Mutations in a minibinder against a nuclear transport factor 2 family protein

The target was a nuclear transport factor 2 family protein from Gammaproteobacteria, or possibly one domain of it.

Target sequence: MDTHPLDARIDVRAKPVFDIAQFKRLYQTFDNHTLSKLPELYSPSIVFKDPIHELKGLERLTNYYANFCKPDTYCHFEFIDEIVSSNQAFFHWKMHYSHPKINGGKRLTLNGGTLIKFESHIIYHQDFYDMGAMIYQHLPVLGWVVKKINKHMKEQ

Starting binder sequence: SGIDEAIDRILSLIRRRRSELGPEHPNARRIIAELERLFSSFKAKGAFSEEELEEVAAIFGISPASLLLILAGDDPGSLAELTERGLEAIVEAA

The predicted pose of the binder on its target:
């Protein structure tokens, strides 16, 4: 079993399993180009989750993402920080987003994070969105009551 | 869009639940009336303002980002399900 230095240099990246930079570039401009590139990053058996959805398979993920690639929408991820291991990564990001049904089409910025697990391709992807300081939003009556109290205090 | 086509159904769910409550549920009636106002505003304007998005999310007990993903993902089924479960939770909590 003889390995030449040149052969070792050719294989020096024998453990580059996943292109983190390619992942980040794909999300910097979220458009139809993103949709056509998904097979380069994602396994056909991808499991995708966000706070509302759980999608299995690349076809379902592509169909879901198509809603975010319409001409009257805008979606761009600004990556702030990351923790990367050999088989998973976590990204902290800001999502700059606009949609005609939200805030009159004006741009919003949301904080969040993404966990990916991968081999040569991503097999698991989960998005987390920053819930802010409004933890009581998970209690519908309590959350509404707190807003009413805050509104009353401002009117005094 | 699917959200636009579903909005009258969403309002019908809210209005029916409001009309089914008697005087024994005064807080629930008030909360559901506010929800009706917010979705009526959405129907008239075609959008939620950022403040309206936060108010609806608070009433439903979800994050504003979750409601954004339902609207942006054009998911009328999730919106209807969220509305039904939210109306039930409001009555039970009040």
């Amino acid at each position: 079993m003889d390995t030449h230095p040149l052969d070792a240099r050719i294989d020096v990246r024998a453990k580059p399993v996943f292109d983190i930079a390619q992942f980040k570039r794909l999300y910097q401009t979220f458009d139809n180009h993103t949709l056509s590139k998904l097979p380069e990053l994602y396994s056909p058996s991808i499991v995708f989750k966000d706070p509302i959805h759980e999608l299995k398979g690349l076809e379902r993920l592509t169909n879901y993402y198509a809603n975010f690639c319409k001409p009257d929408t805008y979606c761009h991820f600004e990556f702030i920080d990351e923790i990367v291991s050999s088989n998973q990564a976590f990204f902290h990001w800001k999502m700059h987003y606009s949609h005609p049904k939200i805030n009159g089409g004006k741009r919003l910025t949301l904080n969040g994070g993404t966990l990916i697990k991968f081999e040569s391709h991503i097999i698991y992807h989960q998005d987390f969105y920053d819930m802010g300081a409004m933890i009581y939003q998970h209690l519908p009556v309590l959350g509404w009551v707190v807003k009413k109290i805050n509104k009353h205090m401002k009117e005094q | 869009s699917g959200i636009d086509e579903a909005i009258d159904r969403i309002l019908s769910l809210i209005r029916r639940r409001r009309s089914e409550l008697g005087p024994e549920h005064p807080n629930a009636r008030r909360i559901i009336a506010e929800l009706e106002r917010l979705f009526s505003s959405f129907k008239a304007k075609g959008a939620f303002s950022e403040e309206e998005l936060e108010e609806v999310a608070a009433i439903f007990g979800i994050s504003p980002a979750s409601l954004l993903l339902i609207l942006a993902g054009d998911d009328p089924g999730s919106l209807a399900e969220l509305t039904e479960r939210g109306l039930e939770a409001i009555v039970e909590a009040a």

All structures and binding outcomes described here were computed, and none was measured.

1. Phe42Glu, in helix 2 of the binder, was predicted to be severely damaging. Phe42 had rested against the target's Lys101, whereas the variant could not be placed reliably on the target. Although glutamate can pair with lysine, the ring's nonpolar surface probably mattered more here. The starting design was retained.

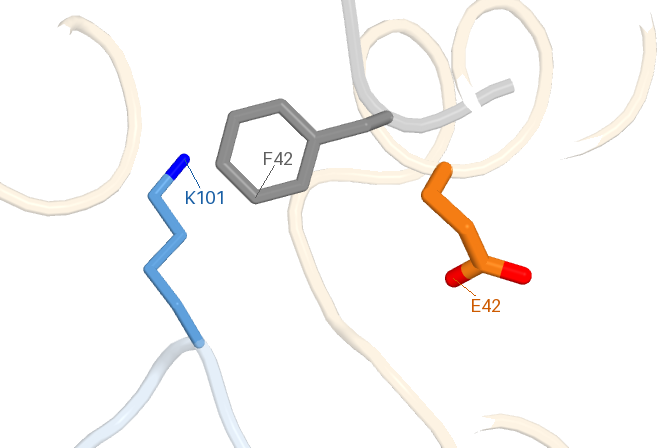
Phe42Glu beside the target's Lys101, with the old side chain in gray, the new one in orange and target residues in blue. Here and below, any dashes link polar atoms that lie close in one sampled model; the text goes by what most predictions agree on, which may be fewer bonds.

2. Glu34Ile, also in helix 2, left predicted affinity about the same. Glu34 had only grazed the target's Trp144, and although the binder shifted, isoleucine found no lasting partner. Nonpolar surface apparently offered little where it met nothing, and the mutation was not kept.

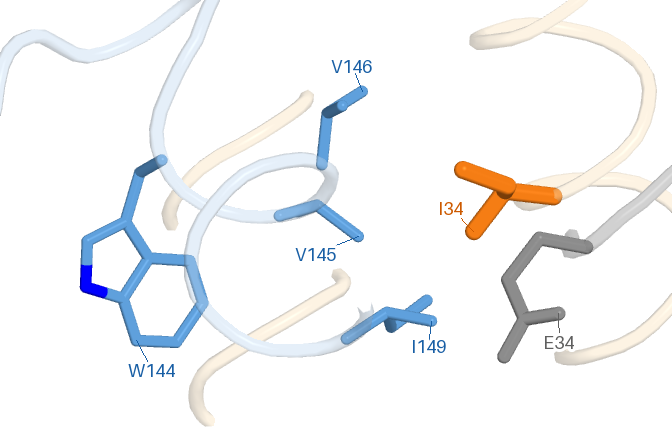
Glu34Ile with the target's Trp144, Val145, Val146 and Ile149.

3. The loop mutation Ile62Leu was predicted to be tolerated, without a gain. Neither isomer held a steady contact with the target. Elsewhere, the binder's Ile31, Ala58 and Ala93 picked up the target's Val145, Trp144 and Leu142, respectively, to no evident benefit. The starting design remained the best so far.

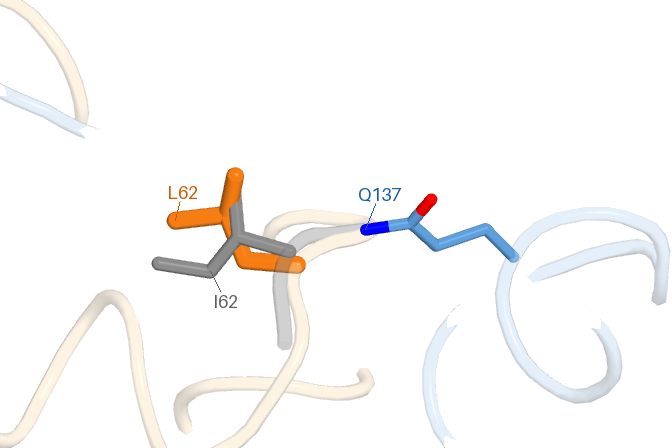
Ile62Leu near the target's Gln137.

4. Glu34Asp and Phe42Arg, both in helix 2, together brought a large predicted loss, and no dependable complex emerged. Glu34 had been marginal to the interface, so suspicion fell on replacing Phe42 with a positive charge beside the target's Lys101. That reading agreed with variant 1, although the paired mutations could not be separated.

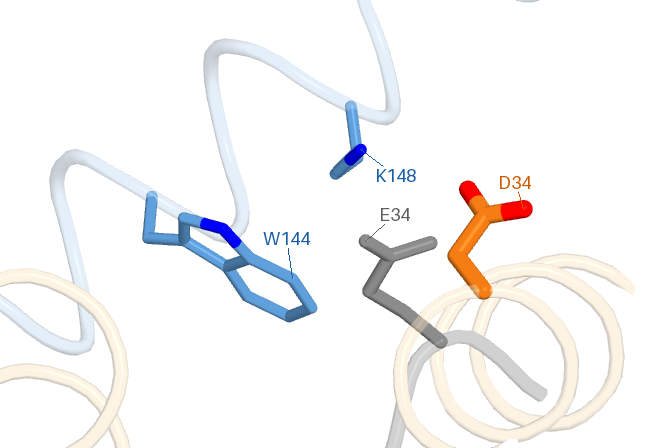
Glu34Asp with the target's Trp144 and Lys148.

5. With Ile59Met in helix 3 and Leu69Met in helix 4, predicted affinity fell sharply and the binding mode became uncertain. Ile59 had touched the target's Trp144, while Leu69 had sat among its Asp50, Pro51, Phe68 and Tyr129. Methionine is also hydrophobic but is unbranched and more flexible, so a loss of fit at either position was plausible.

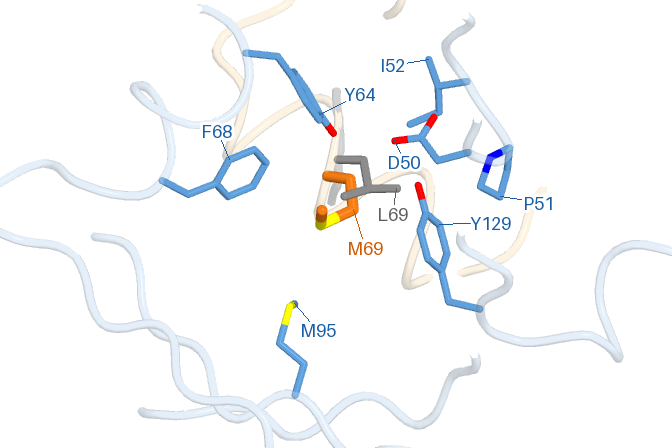
Leu69Met among the target's Asp50, Pro51, Ile52, Tyr64, Phe68, Met95 and Tyr129.

6. The variant carrying Ala58His in helix 3 and Leu71Glu in helix 4 was predicted to bind much worse. Ala58 had brushed the target's Pro140 and Gly143, and Leu71 had lain against its Ile102. No trustworthy arrangement remained to inspect, but histidine may have been too bulky, or glutamate a poor partner for isoleucine.

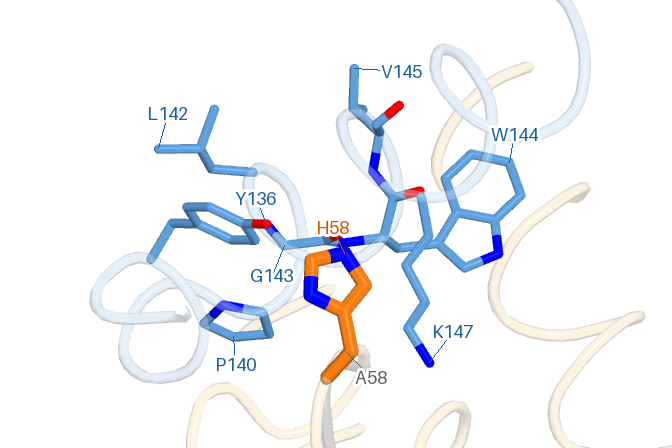
Ala58His, overlaid on the earlier design's pose, near the target's Pro140, Gly143 and Trp144.

7. Phe48Tyr, in the loop before helix 3, was predicted to be highly damaging and left the binder without a well-defined placement. Phe48 had formed backbone hydrogen bonds with the backbone of the target's Lys101 and Asn103. Tyrosine could make the same bonds, so the contacts did not explain the result. Its added hydroxyl may have disturbed the loop's own packing.

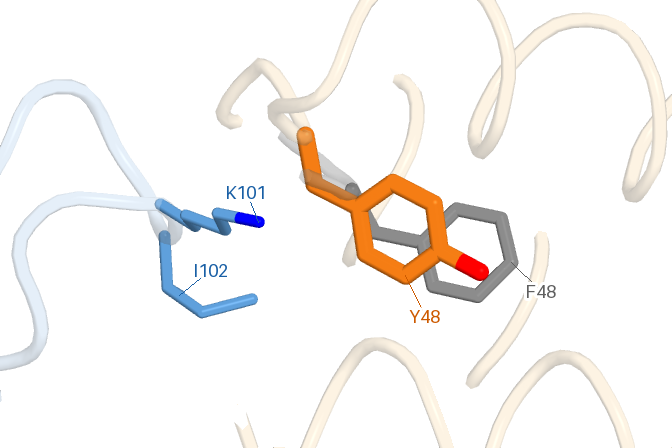
Phe48Tyr beside the target's Lys101 and Ile102.

8. A large predicted loss followed Ser63Ile, in the loop before helix 4, combined with Leu71Arg. Ser63 had touched the target's Met131 and Leu71 its Ile102, but the variant gave no credible complex. Serine often caps the start of a helix, which isoleucine cannot do, and arginine put a charge at a nonpolar contact. Either could have been responsible.

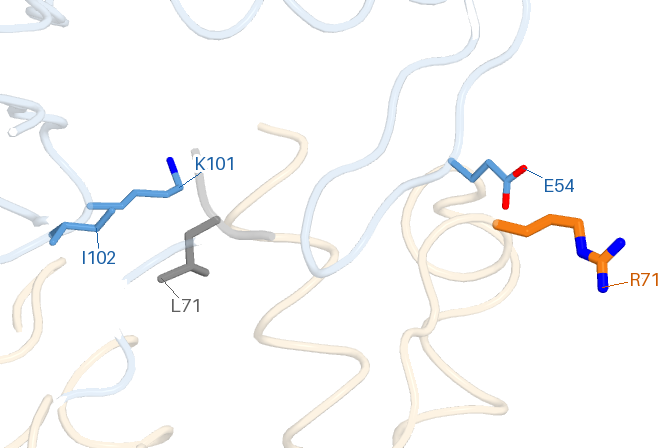
Leu71Arg, overlaid on the earlier design's pose, with the target's Glu54, Lys101 and Ile102.

9. Glu51Arg in helix 3 and Gly73Ala in helix 4 were together predicted to be advantageous. Binder position 51 had no steady target contact before or after. Gly73 had made a backbone hydrogen bond to the target's Asn67, whereas Ala73 leaned on its Tyr64. The new methyl contact or the charge reversal might have helped, but neither was tested alone. Both were carried into the new best design so far.

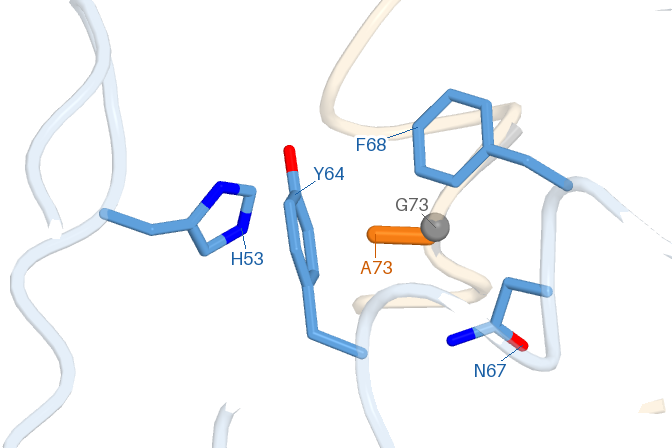
Gly73Ala with the target's His53, Tyr64, Asn67 and Phe68.

10. Predicted affinity fell with Glu50Leu in helix 3 and Ala72Ile in helix 4. Leu50 still touched the target's Asn103 but lacked Glu50's backbone hydrogen bond to it and the contact with the target's Leu108. Ile72 kept alanine's partners, the target's Phe68 and Tyr97, and added Asn67, while the binder's Leu68 lost Tyr97. The missing hydrogen bond or an awkward fit of the branched isoleucine may have been the cost. Neither mutation was kept.

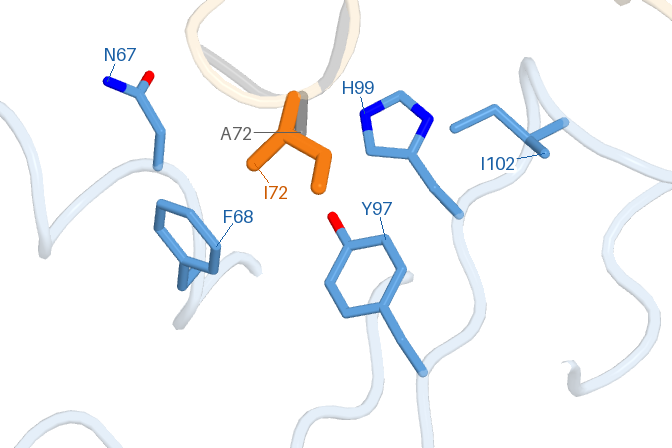
Ala72Ile with the target's Asn67, Phe68, Tyr97, His99 and Ile102.

11. Ala72Phe alone was predicted to bind better. The ring preserved the contacts with the target's Phe68 and Tyr97 and extended to its Thr73 and His99, although the binder's Leu68 lost the target's Leu110. A flat aromatic side chain seemed to fill a site, itself rich in rings, that alanine had left partly empty. This variant became the best design so far.

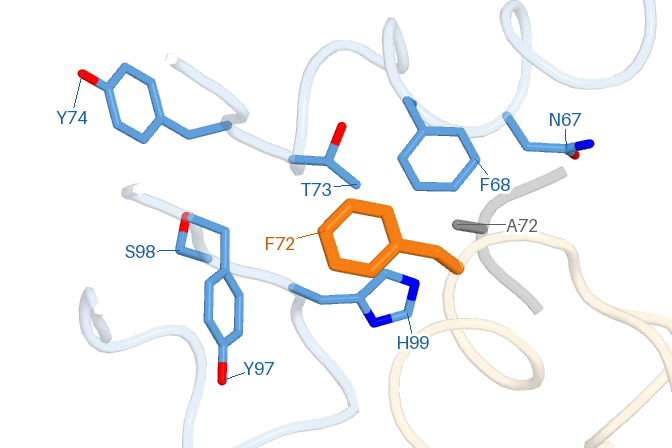
Ala72Phe among the target's Phe68, Thr73, Tyr74, Tyr97 and His99.

12. Arg30Glu in helix 2 together with Phe72Val gave a predicted loss. Neither residue at binder position 30 engaged the target steadily. Val72 retained the target's Phe68, Tyr97 and His99 but fell short of Thr73. The binder also moved, its Leu68 regaining the target's Leu110 and its Leu71 leaving Ile102. Removal of the ring was the likelier cause, though it was not isolated, and the previous design stood.

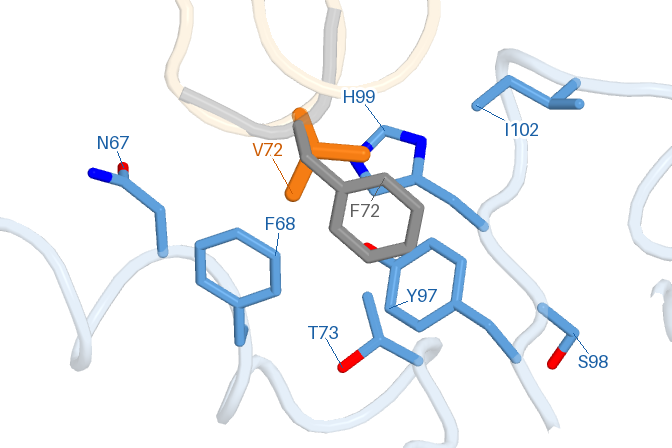
Phe72Val with the target's Phe68, Thr73, Tyr97, His99 and Ile102.

13. Leu68Phe, in helix 4, was predicted to bind worse. Phenylalanine kept leucine's contacts with the target's Tyr97 and Ile102 and also reached Met95 and Leu110. In addition, the binder's Ile3 met the target's Lys101, and its Leu53 met Ile102. These added contacts did not account for the loss; the larger ring may have crowded the site. Leucine stayed.

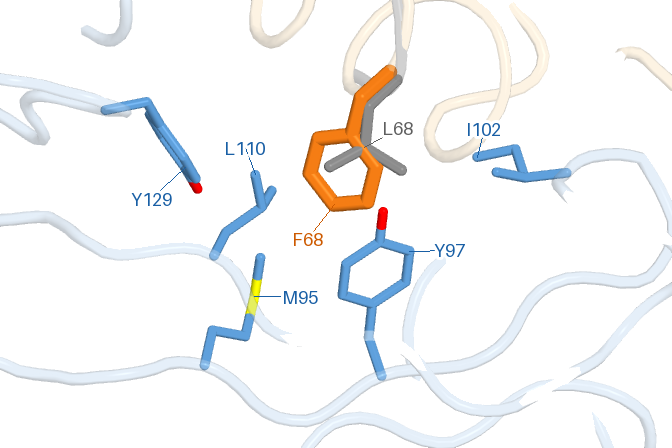
Leu68Phe with the target's Met95, Tyr97, Ile102, Leu110 and Tyr129.

14. Ser1Asn at the N terminus and Arg37Val in helix 2 lowered predicted affinity greatly, leaving no convincing complex. Ser1 had only skimmed the target's Lys101, and Arg37 had no steady target partner, so the interface offered little explanation. Valine's weak helix preference may have unsettled the binder itself.

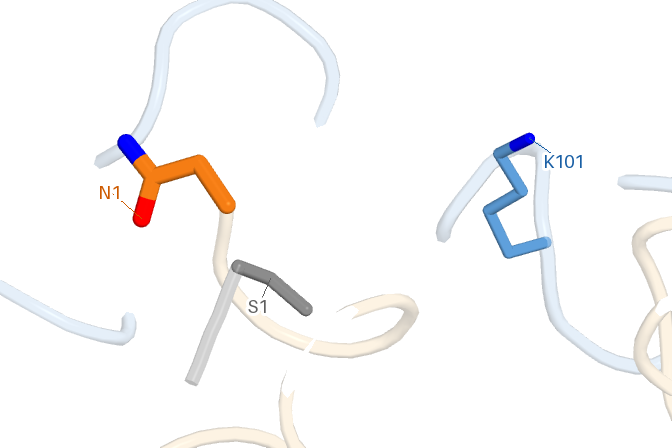
Ser1Asn near the target's Lys101.

15. Glu54Val in helix 3, with the reversion Ala73Gly, produced a large predicted gain. Glu54 had made no steady contact, but Val54 nestled against the target's Met134, Ile135, His138 and Leu139. Gly73 gave up the target's Tyr64 and recovered the backbone hydrogen bond to Asn67. The binder's Glu50 gained the target's Met134 and His138, and Ile3 touched Lys101, while the binder's Leu68 lost Ile102. Presenting valine instead of a charge to this largely hydrophobic helix was a plausible cause, though the reversion may have contributed. Both mutations entered the best design so far.

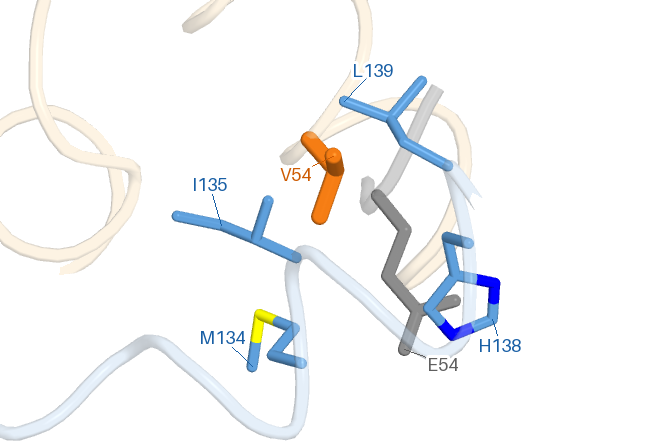
Glu54Val against the target's Met134, Ile135, His138 and Leu139.

16. Leu71Gln was predicted to be severely damaging. Leucine had covered the target's Ile102, and with glutamine the complex could no longer be modelled with confidence. This lone, uncharged substitution suggested that the position needed a hydrophobic side chain, consistent with the glutamate and arginine of variants 6 and 8.

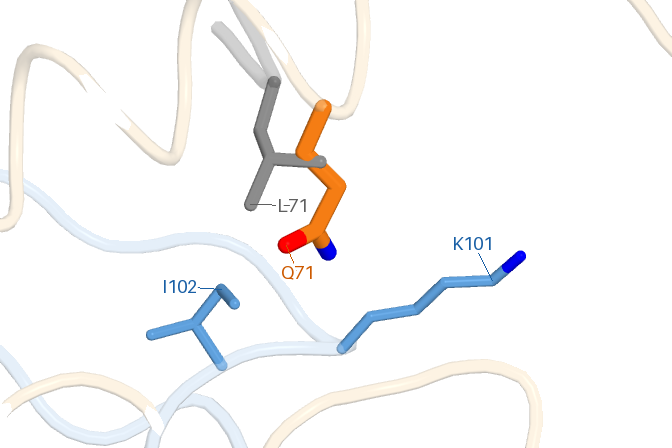
Leu71Gln beside the target's Lys101 and Ile102.

17. Gly46Asp, in the loop after helix 2, and Arg51Thr together caused a steep fall in predicted affinity, with no reliable placement of the binder. Gly46 had lightly touched the target's Pro100 and Lys101, and Arg51 by now lay against its His138. The loop may have needed glycine's flexibility, or threonine may have been too short to reach the histidine. Neither mutation was kept.

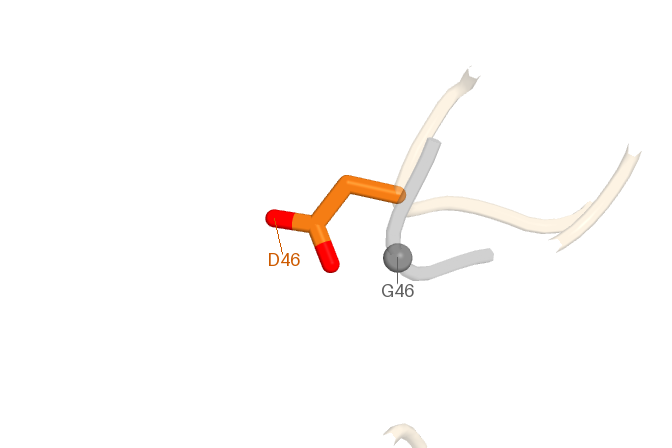
Gly46Asp, overlaid on the earlier design's pose, with no target residue close enough to be drawn.

The best design overall was variant 15, which differed from the start by Glu51Arg, Glu54Val and Ala72Phe. It was predicted to bind far better than the starting design, and its interface was modelled with confidence.

Final binder sequence: SGIDEAIDRILSLIRRRRSELGPEHPNARRIIAELERLFSSFKAKGAFSERELVEVAAIFGISPASLLLILFGDDPGSLAELTERGLEAIVEAA

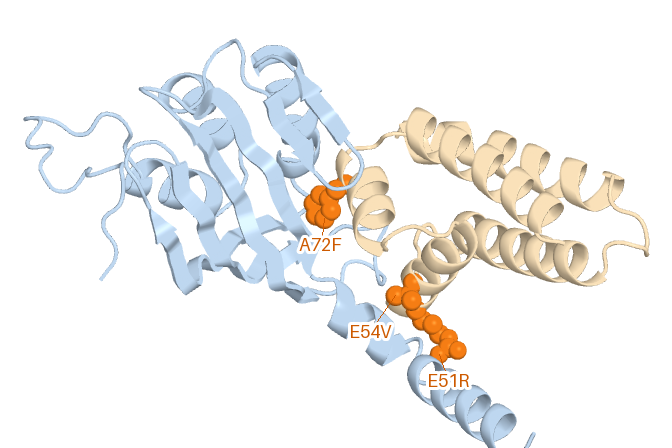
The final complex, with the target in pale blue, the binder in pale orange and the side chains that differ from the start as orange spheres.

The predictions favored a binder whose helix 4 presented well-fitted hydrophobic side chains: an aromatic ring at position 72 for the target's Phe68, Tyr97 and His99, leucine at 71 for its Ile102, and leucine rather than phenylalanine at 68 for its Tyr97. With less certainty, because they were changed only in pairs, they favored Leu69 against the target's Pro51, Phe68 and Tyr129, and Val54, accompanied by Glu50 and Arg51, against the target's helix around Met134 and His138.

Near the target's Lys101, the predictions favored phenylalanine at binder positions 42 and 48. Polar anchors in the final model included the salt bridge from the binder's Asp4 to that lysine, backbone hydrogen bonds from Phe48, Glu50 and Gly73, and the hydrogen bond from Asp75 to the target's His53. The changes to avoid were charge at binder position 42, polar residues at 71, tyrosine at 48 and probably the branched valine or isoleucine at 72. Additional contacts alone did not ensure a predicted gain.